Binder design against a STAS domain-containing protein from Micromonosporaceae

Target, the STAS domain-containing protein: MSAVQVEVTGELDLATAPALLEQVRTTLAGRPDAIVLDLTGVTFCDSSGINALVDAHTLAGAGGTTLRVTNPQRITRRALEITGVLPLLTGA
Starting design, a 94-residue minibinder: SRPEALARAVGRRIERRFPGSRPVSAGERRALIRDIRRDFPELVERFPDLARRFFEFVEETDDGEDIRSVWRLISSPRTLELRRRLDERRRARQ

Predicted starting complex, target first:
């Protein structure tokens, strides 16, 4: 059972989404069982950031890797809950 | 109407009802929900699970700034389309 933790820092938005997805692609090259995106260092997240998290989950799942997120900021967490995305990203 | 126009119109209503960062009363929150249901029935018709969850959040939160911020995050065109697809998959499995 292999899980890779990825620290995400700064802003999650349209400008940074490609870098997040590329980091996930690079991590997937190791064929882990799971990737955990730790959002503790994320200081700003807009709707493009939320979409990037969903895209990352889809990308990982295509190869059989479970992608989860931890420690989203309060407002980001509430948006993920309301959109129904949080269970997808937390394994609940 | 297009989801972008709907999202902006609902957002403007929230801003009109809850400007600034002052606490909002339970009565004011219920009035917002009533106004949205009356004036934007398309939201509930097209996005029933999103609307339900957003209204539950509005009832649980006395911070108008949080209500505005969450609406802005959940109402982008791509987020609304994702929610629509999730709702369709759930209904198709019944």
């Amino acid at each position: 059972m292999s899980a890779v933790q990825v620290e995400v820092t700064g802003e999650l938005d349209l400008a940074t989404a490609p870098a997040l997805l590329e980091q996930v692609r690079t991590t997937l090259a190791g064929r882990p069982d799971a990737i955990v995106l730790d959002l503790t260092g994320v200081t700003f997240c807009d709707s493009s950031g939320i979409n990037a998290l969903v895209d990352a989950h889809t990308l990982a799942g295509a190869g059989g890797t479970t992608l989860r997120v931890t420690n989203p900021q309060r407002i980001t967490r509430r948006a993920l809950e309301i959109t129904g995305v949080l269970p997808l990203l937390t394994g609940a | 109407s297009r989801p972008e126009a709907l999202a902006r119109a609902v957002g403007r209503r929230i801003e009109r009802r809850f400007p600034g960062s002052r606490p909002v009363s339970a009565g004011e929150r219920r009035a917002l929900i009533r106004d949205i249901r009356r004036d934007f029935p398309e939201l509930v018709e097209r996005f029933p699970d999103l609307a339900r969850r957003f209204f539950e959040f509005v009832e649980e939160t006395d911070d108008g700034e949080d209500i505005r911020s969450v609406w802005r995050l959940i109402s982008s065109p791509r987020t609304l389309e994702l929610r629509r697809r999730l709702d369709e998959r759930r209904r198709a499995r019944q």

Every structure and every change in binding described here is computed; none has been measured.

1. The first candidate carries one replacement, L82H, in the binder's sixth helix. In the starting design, Leu82 packs against the target's Val54. Computed binding goes down, and the starting design remains the running best. His82 keeps only marginal contact with Val54. A likely reason is polarity: histidine is a poorer partner than leucine for a greasy valine.

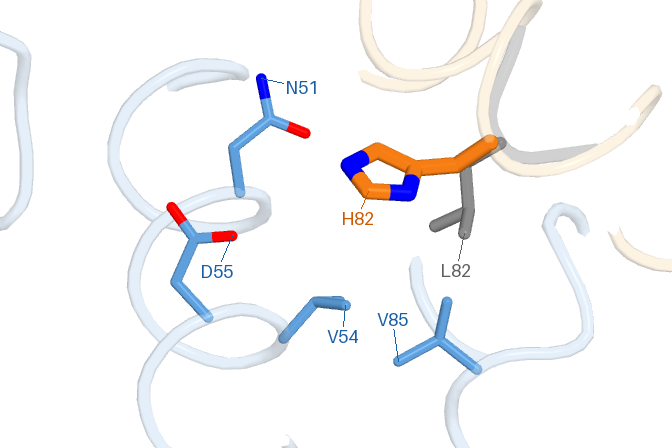
Close-up of L82H near target residues Asn51, Val54, Asp55 and Val85, with the old side chain in gray, the new one in orange and the target in blue. These views use one predicted model apiece and draw its polar contacts as dashes; only those that persist from model to model count as bonds in the text.

2. The next candidate tests S76Y, in the loop between the binder's fifth and sixth helices. Ser76 is small and only grazes the target's Ser47 and Asn51. With tyrosine here, computed binding goes down and the running best is unchanged. Tyr76 does pack against Ser47, but two neighbors in the binder lose polar contacts: Arg78 its salt bridge with the target's Asp55, and Thr79 its hydrogen bond to the target's Asn51. The bulk of the aromatic ring probably costs more here than its added contact returns.

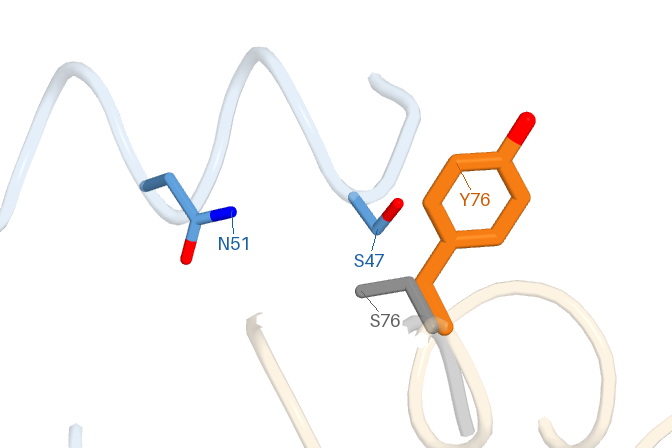
Close-up of S76Y beside target residues Ser47 and Asn51.

3. Two replacements come together in this candidate: R53I in the fourth helix and R78K in the sixth. In the running best, the binder's Arg53 packs against the target's Ile82, while its Arg78 packs against Asn51 and forms a salt bridge with Asp55. Computed binding falls a long way, so neither change is kept. The model does not place Ile53 or Lys78 reliably, so their contacts cannot be read. Nor can the loss be divided between them, although lysine keeps the positive charge at 78 and isoleucine removes the one at 53.

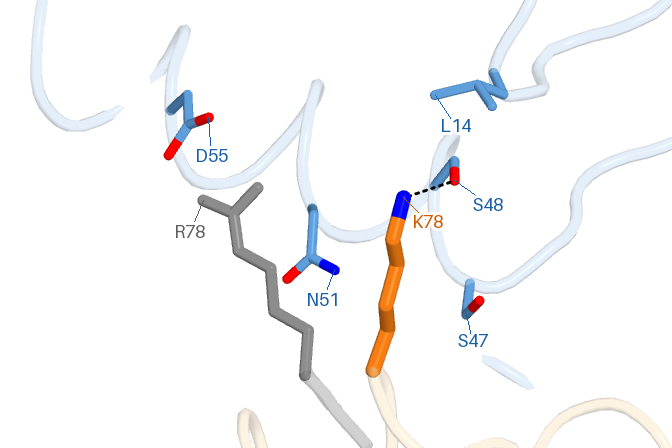
Close-up of R78K, with target residues Leu14, Ser47, Ser48, Asn51 and Asp55.

4. This candidate pairs T61V, in the loop after the fourth helix, with L73R in the fifth. Thr61 has no lasting contact with the target. Leu73 is well buried, packing against the target's Asp46, Ile50, Ile75 and Ala79. Computed binding goes down, and the running best keeps Thr61 and Leu73. Arg73 now reaches Phe44, Cys45, Asp46 and Ala79, and its side chain hydrogen-bonds to the backbone of Cys45, but it gives up both isoleucines. Val61 adds only a slight touch on the target's Arg74, and the binder's Thr79 loses its hydrogen bond to Asn51. Swapping greasy contacts for polar ones may explain the drop, though the pair is not separated here.

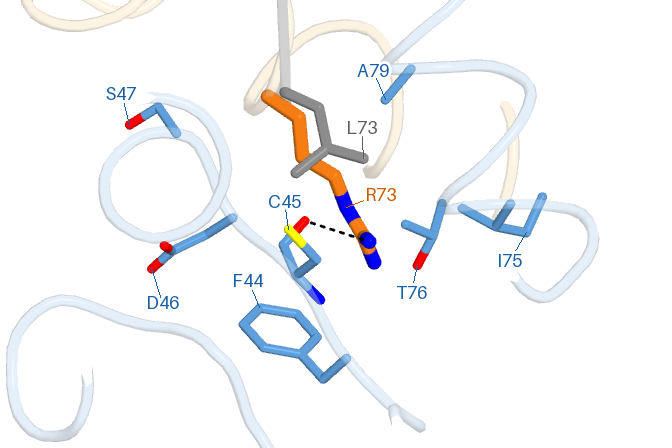
Close-up of L73R among target residues Phe44, Cys45, Asp46, Ser47, Ile75, Thr76 and Ala79.

5. Here R53D and F57A are made together, both in the fourth helix. Arg53 packs against the target's Ile82, and Phe57 packs against the target's Arg78 and Ile82. The result is a large fall in computed binding, and the running best stands. Neither new residue is placed with any certainty. Alanine is far smaller than phenylalanine and aspartate reverses the charge of arginine, so either could plausibly hurt, but the pair does not show which does.

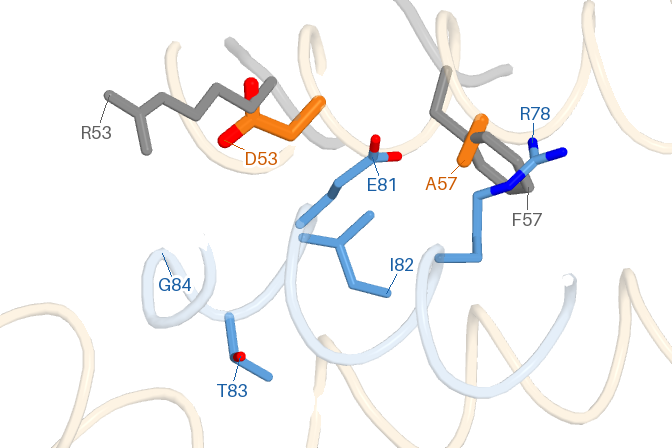
Close-up of F57A and R53D, with target residues Arg78, Glu81, Ile82, Thr83 and Gly84.

6. The loop position returns with S76D. As before, Ser76 makes only light contact with the target's Ser47 and Asn51. This time computed binding goes up, and S76D is carried forward in the new running best. Asp76 hydrogen-bonds to Ser47 and packs against it. Other contacts shift: the binder's Arg78 trades its salt bridge with Asp55 for a hydrogen bond to Ser48, and Leu73 loses Ile50 and Ile75. A short, polar side chain seems to suit the target's serine better than a large aromatic one.

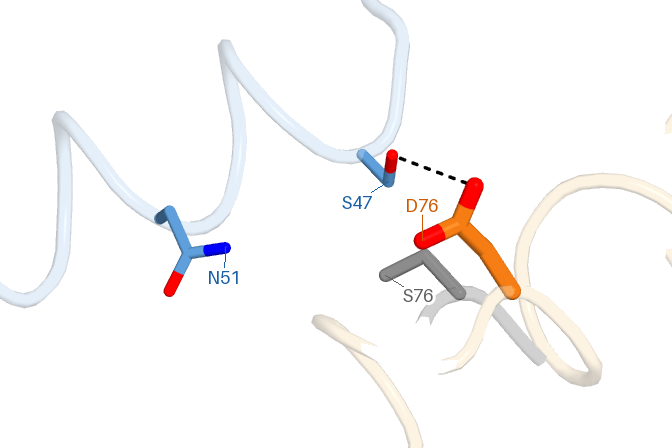
Close-up of S76D beside target residues Ser47 and Asn51.

7. The candidate that follows combines E60Q, in the fourth helix, with D76E in the loop. Glu60 forms a salt bridge with the target's Arg78, and Asp76 holds Ser47 as just described. Computed binding goes down, and both acids of the running best stay. Gln60, which has no charge, makes no steady contact, while Glu76 keeps the same contacts with Ser47 that aspartate had. The lost charge pairing is the visible difference, but the extra length at 76 could matter too.

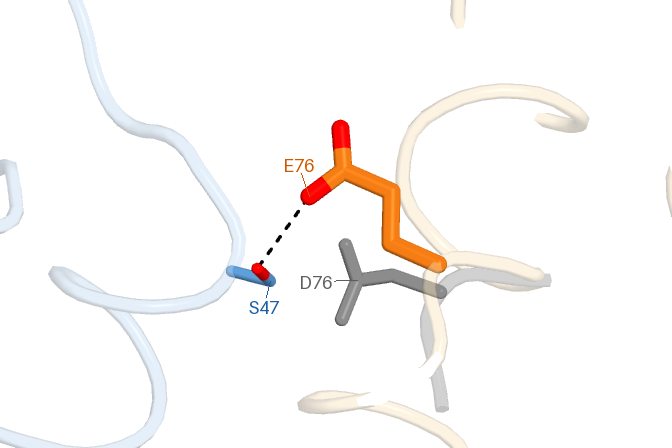
Close-up of D76E beside target residue Ser47.

8. I74M, in the fifth helix, is joined by R83N in the sixth. Ile74 packs against the target's Ala79, Ile82 and Thr83, and Arg83 packs against Thr83. Computed binding drops heavily, and the running best does not change. Met74 keeps only Ile82 of its three partners, while Asn83 hydrogen-bonds to the backbone of Thr83. The poorer packing of flexible methionine may contribute, but the two replacements are not tested apart.

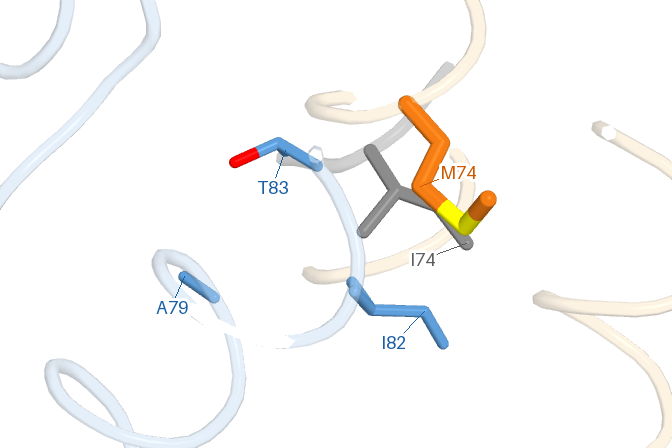
Close-up of I74M against target residues Ala79, Ile82 and Thr83.

9. Two aromatic residues of the fourth helix change at once, through F54K and F57Y. Phe54 touches the target's Ile82 lightly; Phe57 packs against Arg78 and Ile82. Computed binding again falls far, leaving both phenylalanines in the running best. The new side chains have no dependable placement. Putting a charge at 54, next to a greasy isoleucine, is one plausible cause, but the tyrosine may share the blame.

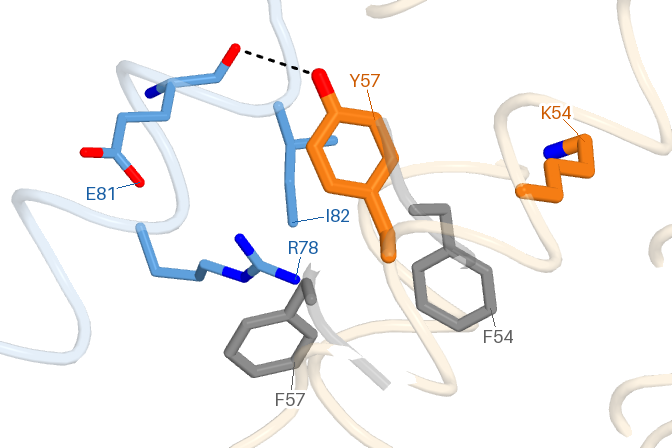
Close-up of F57Y and F54K, with target residues Arg78, Glu81 and Ile82.

10. This candidate joins D66L, in the fifth helix, to R83A in the sixth. Asp66 forms a salt bridge with the target's Arg74 and packs against Ile75; Arg83 packs against Thr83. Computed binding rises by a large margin, and both replacements enter the running best alongside S76D. Leu66 packs against Arg74 and Ile75, and Ala83 still meets Thr83. Elsewhere in the binder, Leu50 gains Thr83, Arg53 gains a hydrogen bond to the backbone of Glu81, and Leu73 regains Ile50. These modest shifts do not account for so large a gain, and the pair leaves its source open.

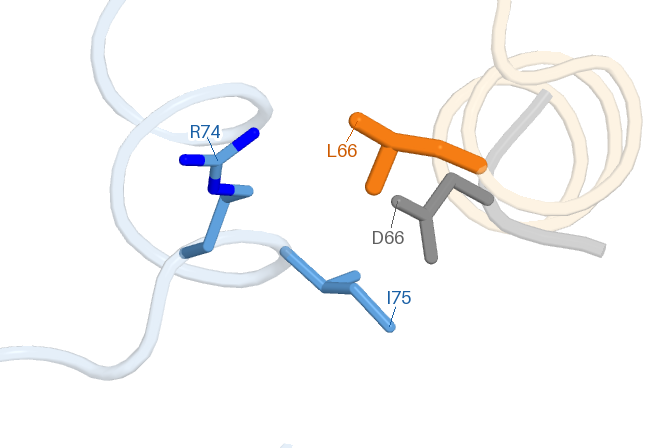
Close-up of D66L near target residues Arg74 and Ile75.

11. L73R is now tried alone in the new background. Leu73 currently packs against the target's Asp46, Ile50 and Ala79. Computed binding stays about level, and the running best keeps leucine. Arg73 packs against Phe44, Asp46 and Ile75, its side chain hydrogen-bonds to the backbone of Cys45, and its own backbone hydrogen-bonds to Ser47. The new polar contacts probably offset the greasy ones given up.

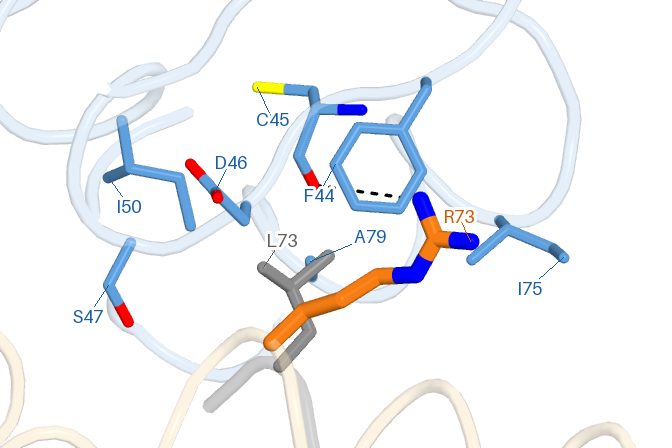
Close-up of L73R among target residues Phe44, Cys45, Asp46, Ser47, Ile50, Ile75 and Ala79.

12. R53M is a single replacement in the fourth helix. The side chain of Arg53 hydrogen-bonds to the backbone of the target's Glu81 and Ile82, and also packs against Ile82. Computed binding goes down, and arginine stays in the running best. Met53 packs against Glu81 and Ile82 but cannot replace the hydrogen bonds, the likeliest reason for the loss. The binder's Arg90 also lets go of Gly84.

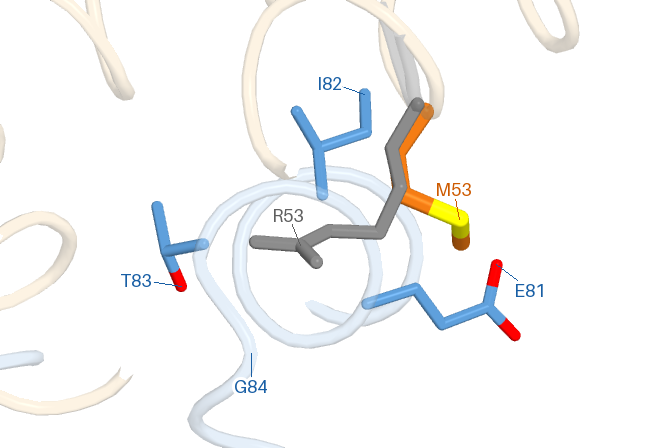
Close-up of R53M with target residues Glu81, Ile82, Thr83 and Gly84.

13. Another pair follows: L66D, which restores the original aspartate, and L73R. Leu66 packs against the target's Arg74 and Ile75, and Leu73 against Asp46, Ile50 and Ala79. Computed binding goes up, so the running best now holds Asp66, Arg73, Asp76 and Ala83. Asp66 recovers its salt bridge with Arg74. Arg73 packs against Phe44, Cys45, Asp46 and Ile75, with its side chain bonded to the backbone of Cys45 and its backbone to Ser47. Since arginine at 73 was about neutral beside Leu66, the regained charge pairing probably helps, at least in its company.

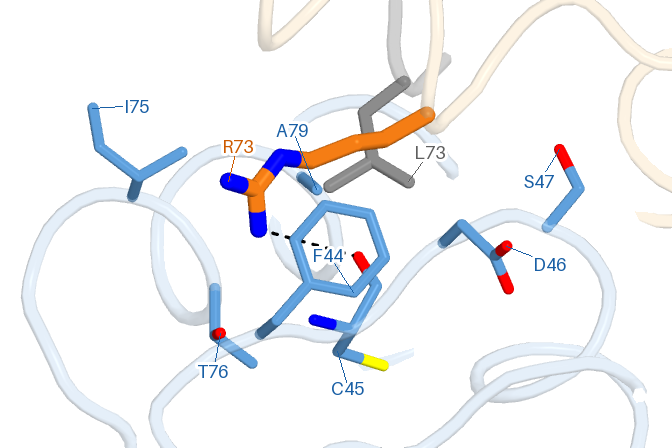
Close-up of L73R among target residues Phe44, Cys45, Asp46, Ser47, Ile75, Thr76 and Ala79.

14. E60M removes the acid from the fourth helix. Glu60 forms a salt bridge with the target's Arg78. Computed binding barely moves, and the running best keeps glutamate. Met60 finds no steady partner, which suggests that this salt bridge contributes little to the prediction.

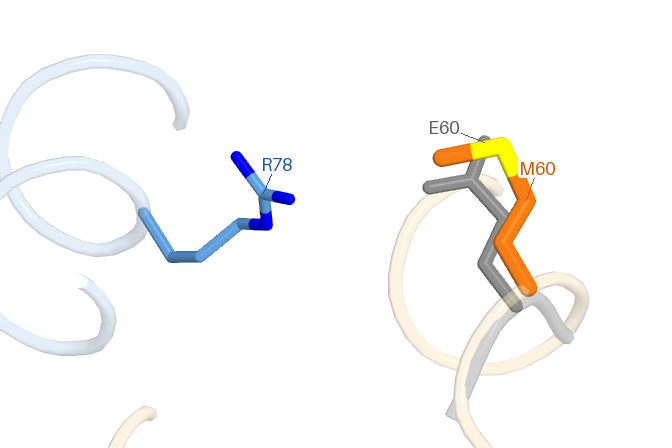
Close-up of E60M near target residue Arg78.

15. R73Q and A83N are introduced together, in the fifth and sixth helices. Arg73 has the broad set of contacts given above, from Phe44 to Ser47 and on to Ile75; Ala83 packs against Thr83. Computed binding falls steeply, and neither replacement is kept. Gln73 retains only a contact with Ala79. Asn83 packs against Thr83 and hydrogen-bonds to its backbone, yet the binder's Leu50 loses Thr83 and its Thr79 loses the bond to Asn51. Loss of arginine's reach and charge may be part of the cause.

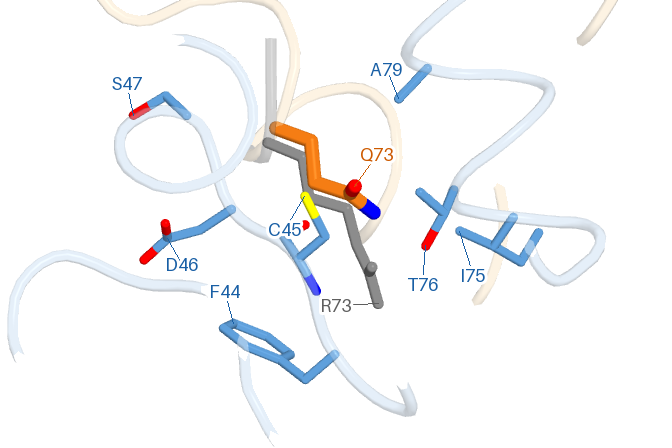
Close-up of R73Q among target residues Phe44, Cys45, Asp46, Ser47, Ile75, Thr76 and Ala79.

16. R73Q is then made alone, replacing the same arginine while leaving Ala83 in place. Computed binding goes down, though less severely than with the pair, and Arg73 stays. Gln73 packs against Cys45, Asp46 and Ala79 but loses the hydrogen bonds to Cys45 and Ser47. Shorter and uncharged, glutamine seems a weaker match for this edge of the target. The comparison also hints that asparagine at 83 does harm of its own.

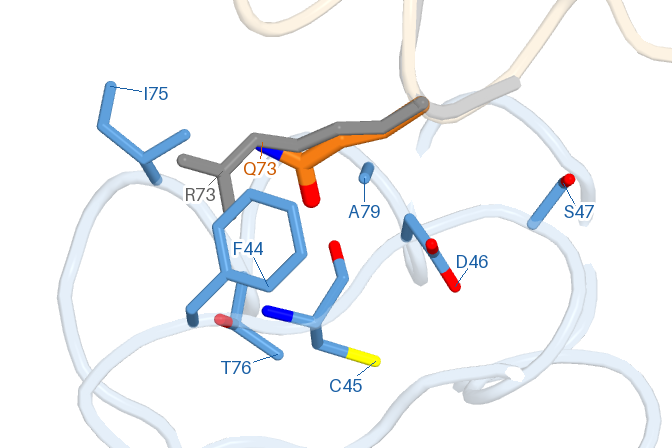
Close-up of R73Q, with target residues Phe44, Cys45, Asp46, Ser47, Ile75, Thr76 and Ala79.

The best design overall is the running best from the thirteenth candidate, which differs from the start by L73R, S76D and R83A. Its computed binding is far above that of the starting design.

Final design: SRPEALARAVGRRIERRFPGSRPVSAGERRALIRDIRRDFPELVERFPDLARRFFEFVEETDDGEDIRSVWRRISDPRTLELARRLDERRRARQ

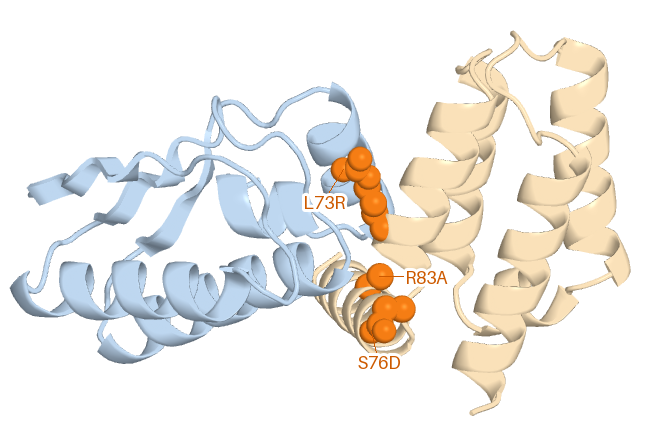
The whole final complex, with the target in pale blue, the binder in pale orange and the side chains that differ from the start as orange spheres.

For this target, the predictions favor a greasy center with polar contacts around it. Around the target's Ile82, they favor keeping Phe54, Phe57 and Ile74 in the binder, though each was changed only in company. Leucine at 82 suits Val54 better than histidine does. Arg53 is worth keeping for its hydrogen bonds to the target's backbone, since methionine alone lowers computed binding.

Near the target's Ser47, position 76 favors a short acid; tyrosine is worse, and glutamate was tried only within a losing pair. Position 73 depends on its surroundings: leucine and arginine are about equal beside Leu66, arginine does well beside Asp66, and glutamine is best avoided. An acid at 66 can pair with the target's Arg74, though leucine there was also part of a strong gain. Small alanine at 83 belongs to the best design, while asparagine appears only in large losses, always with another change. Arg78 of the binder, facing Asp55, is best left alone until lysine is tested by itself. Position 60 looks tolerant, and is a reasonable place to experiment.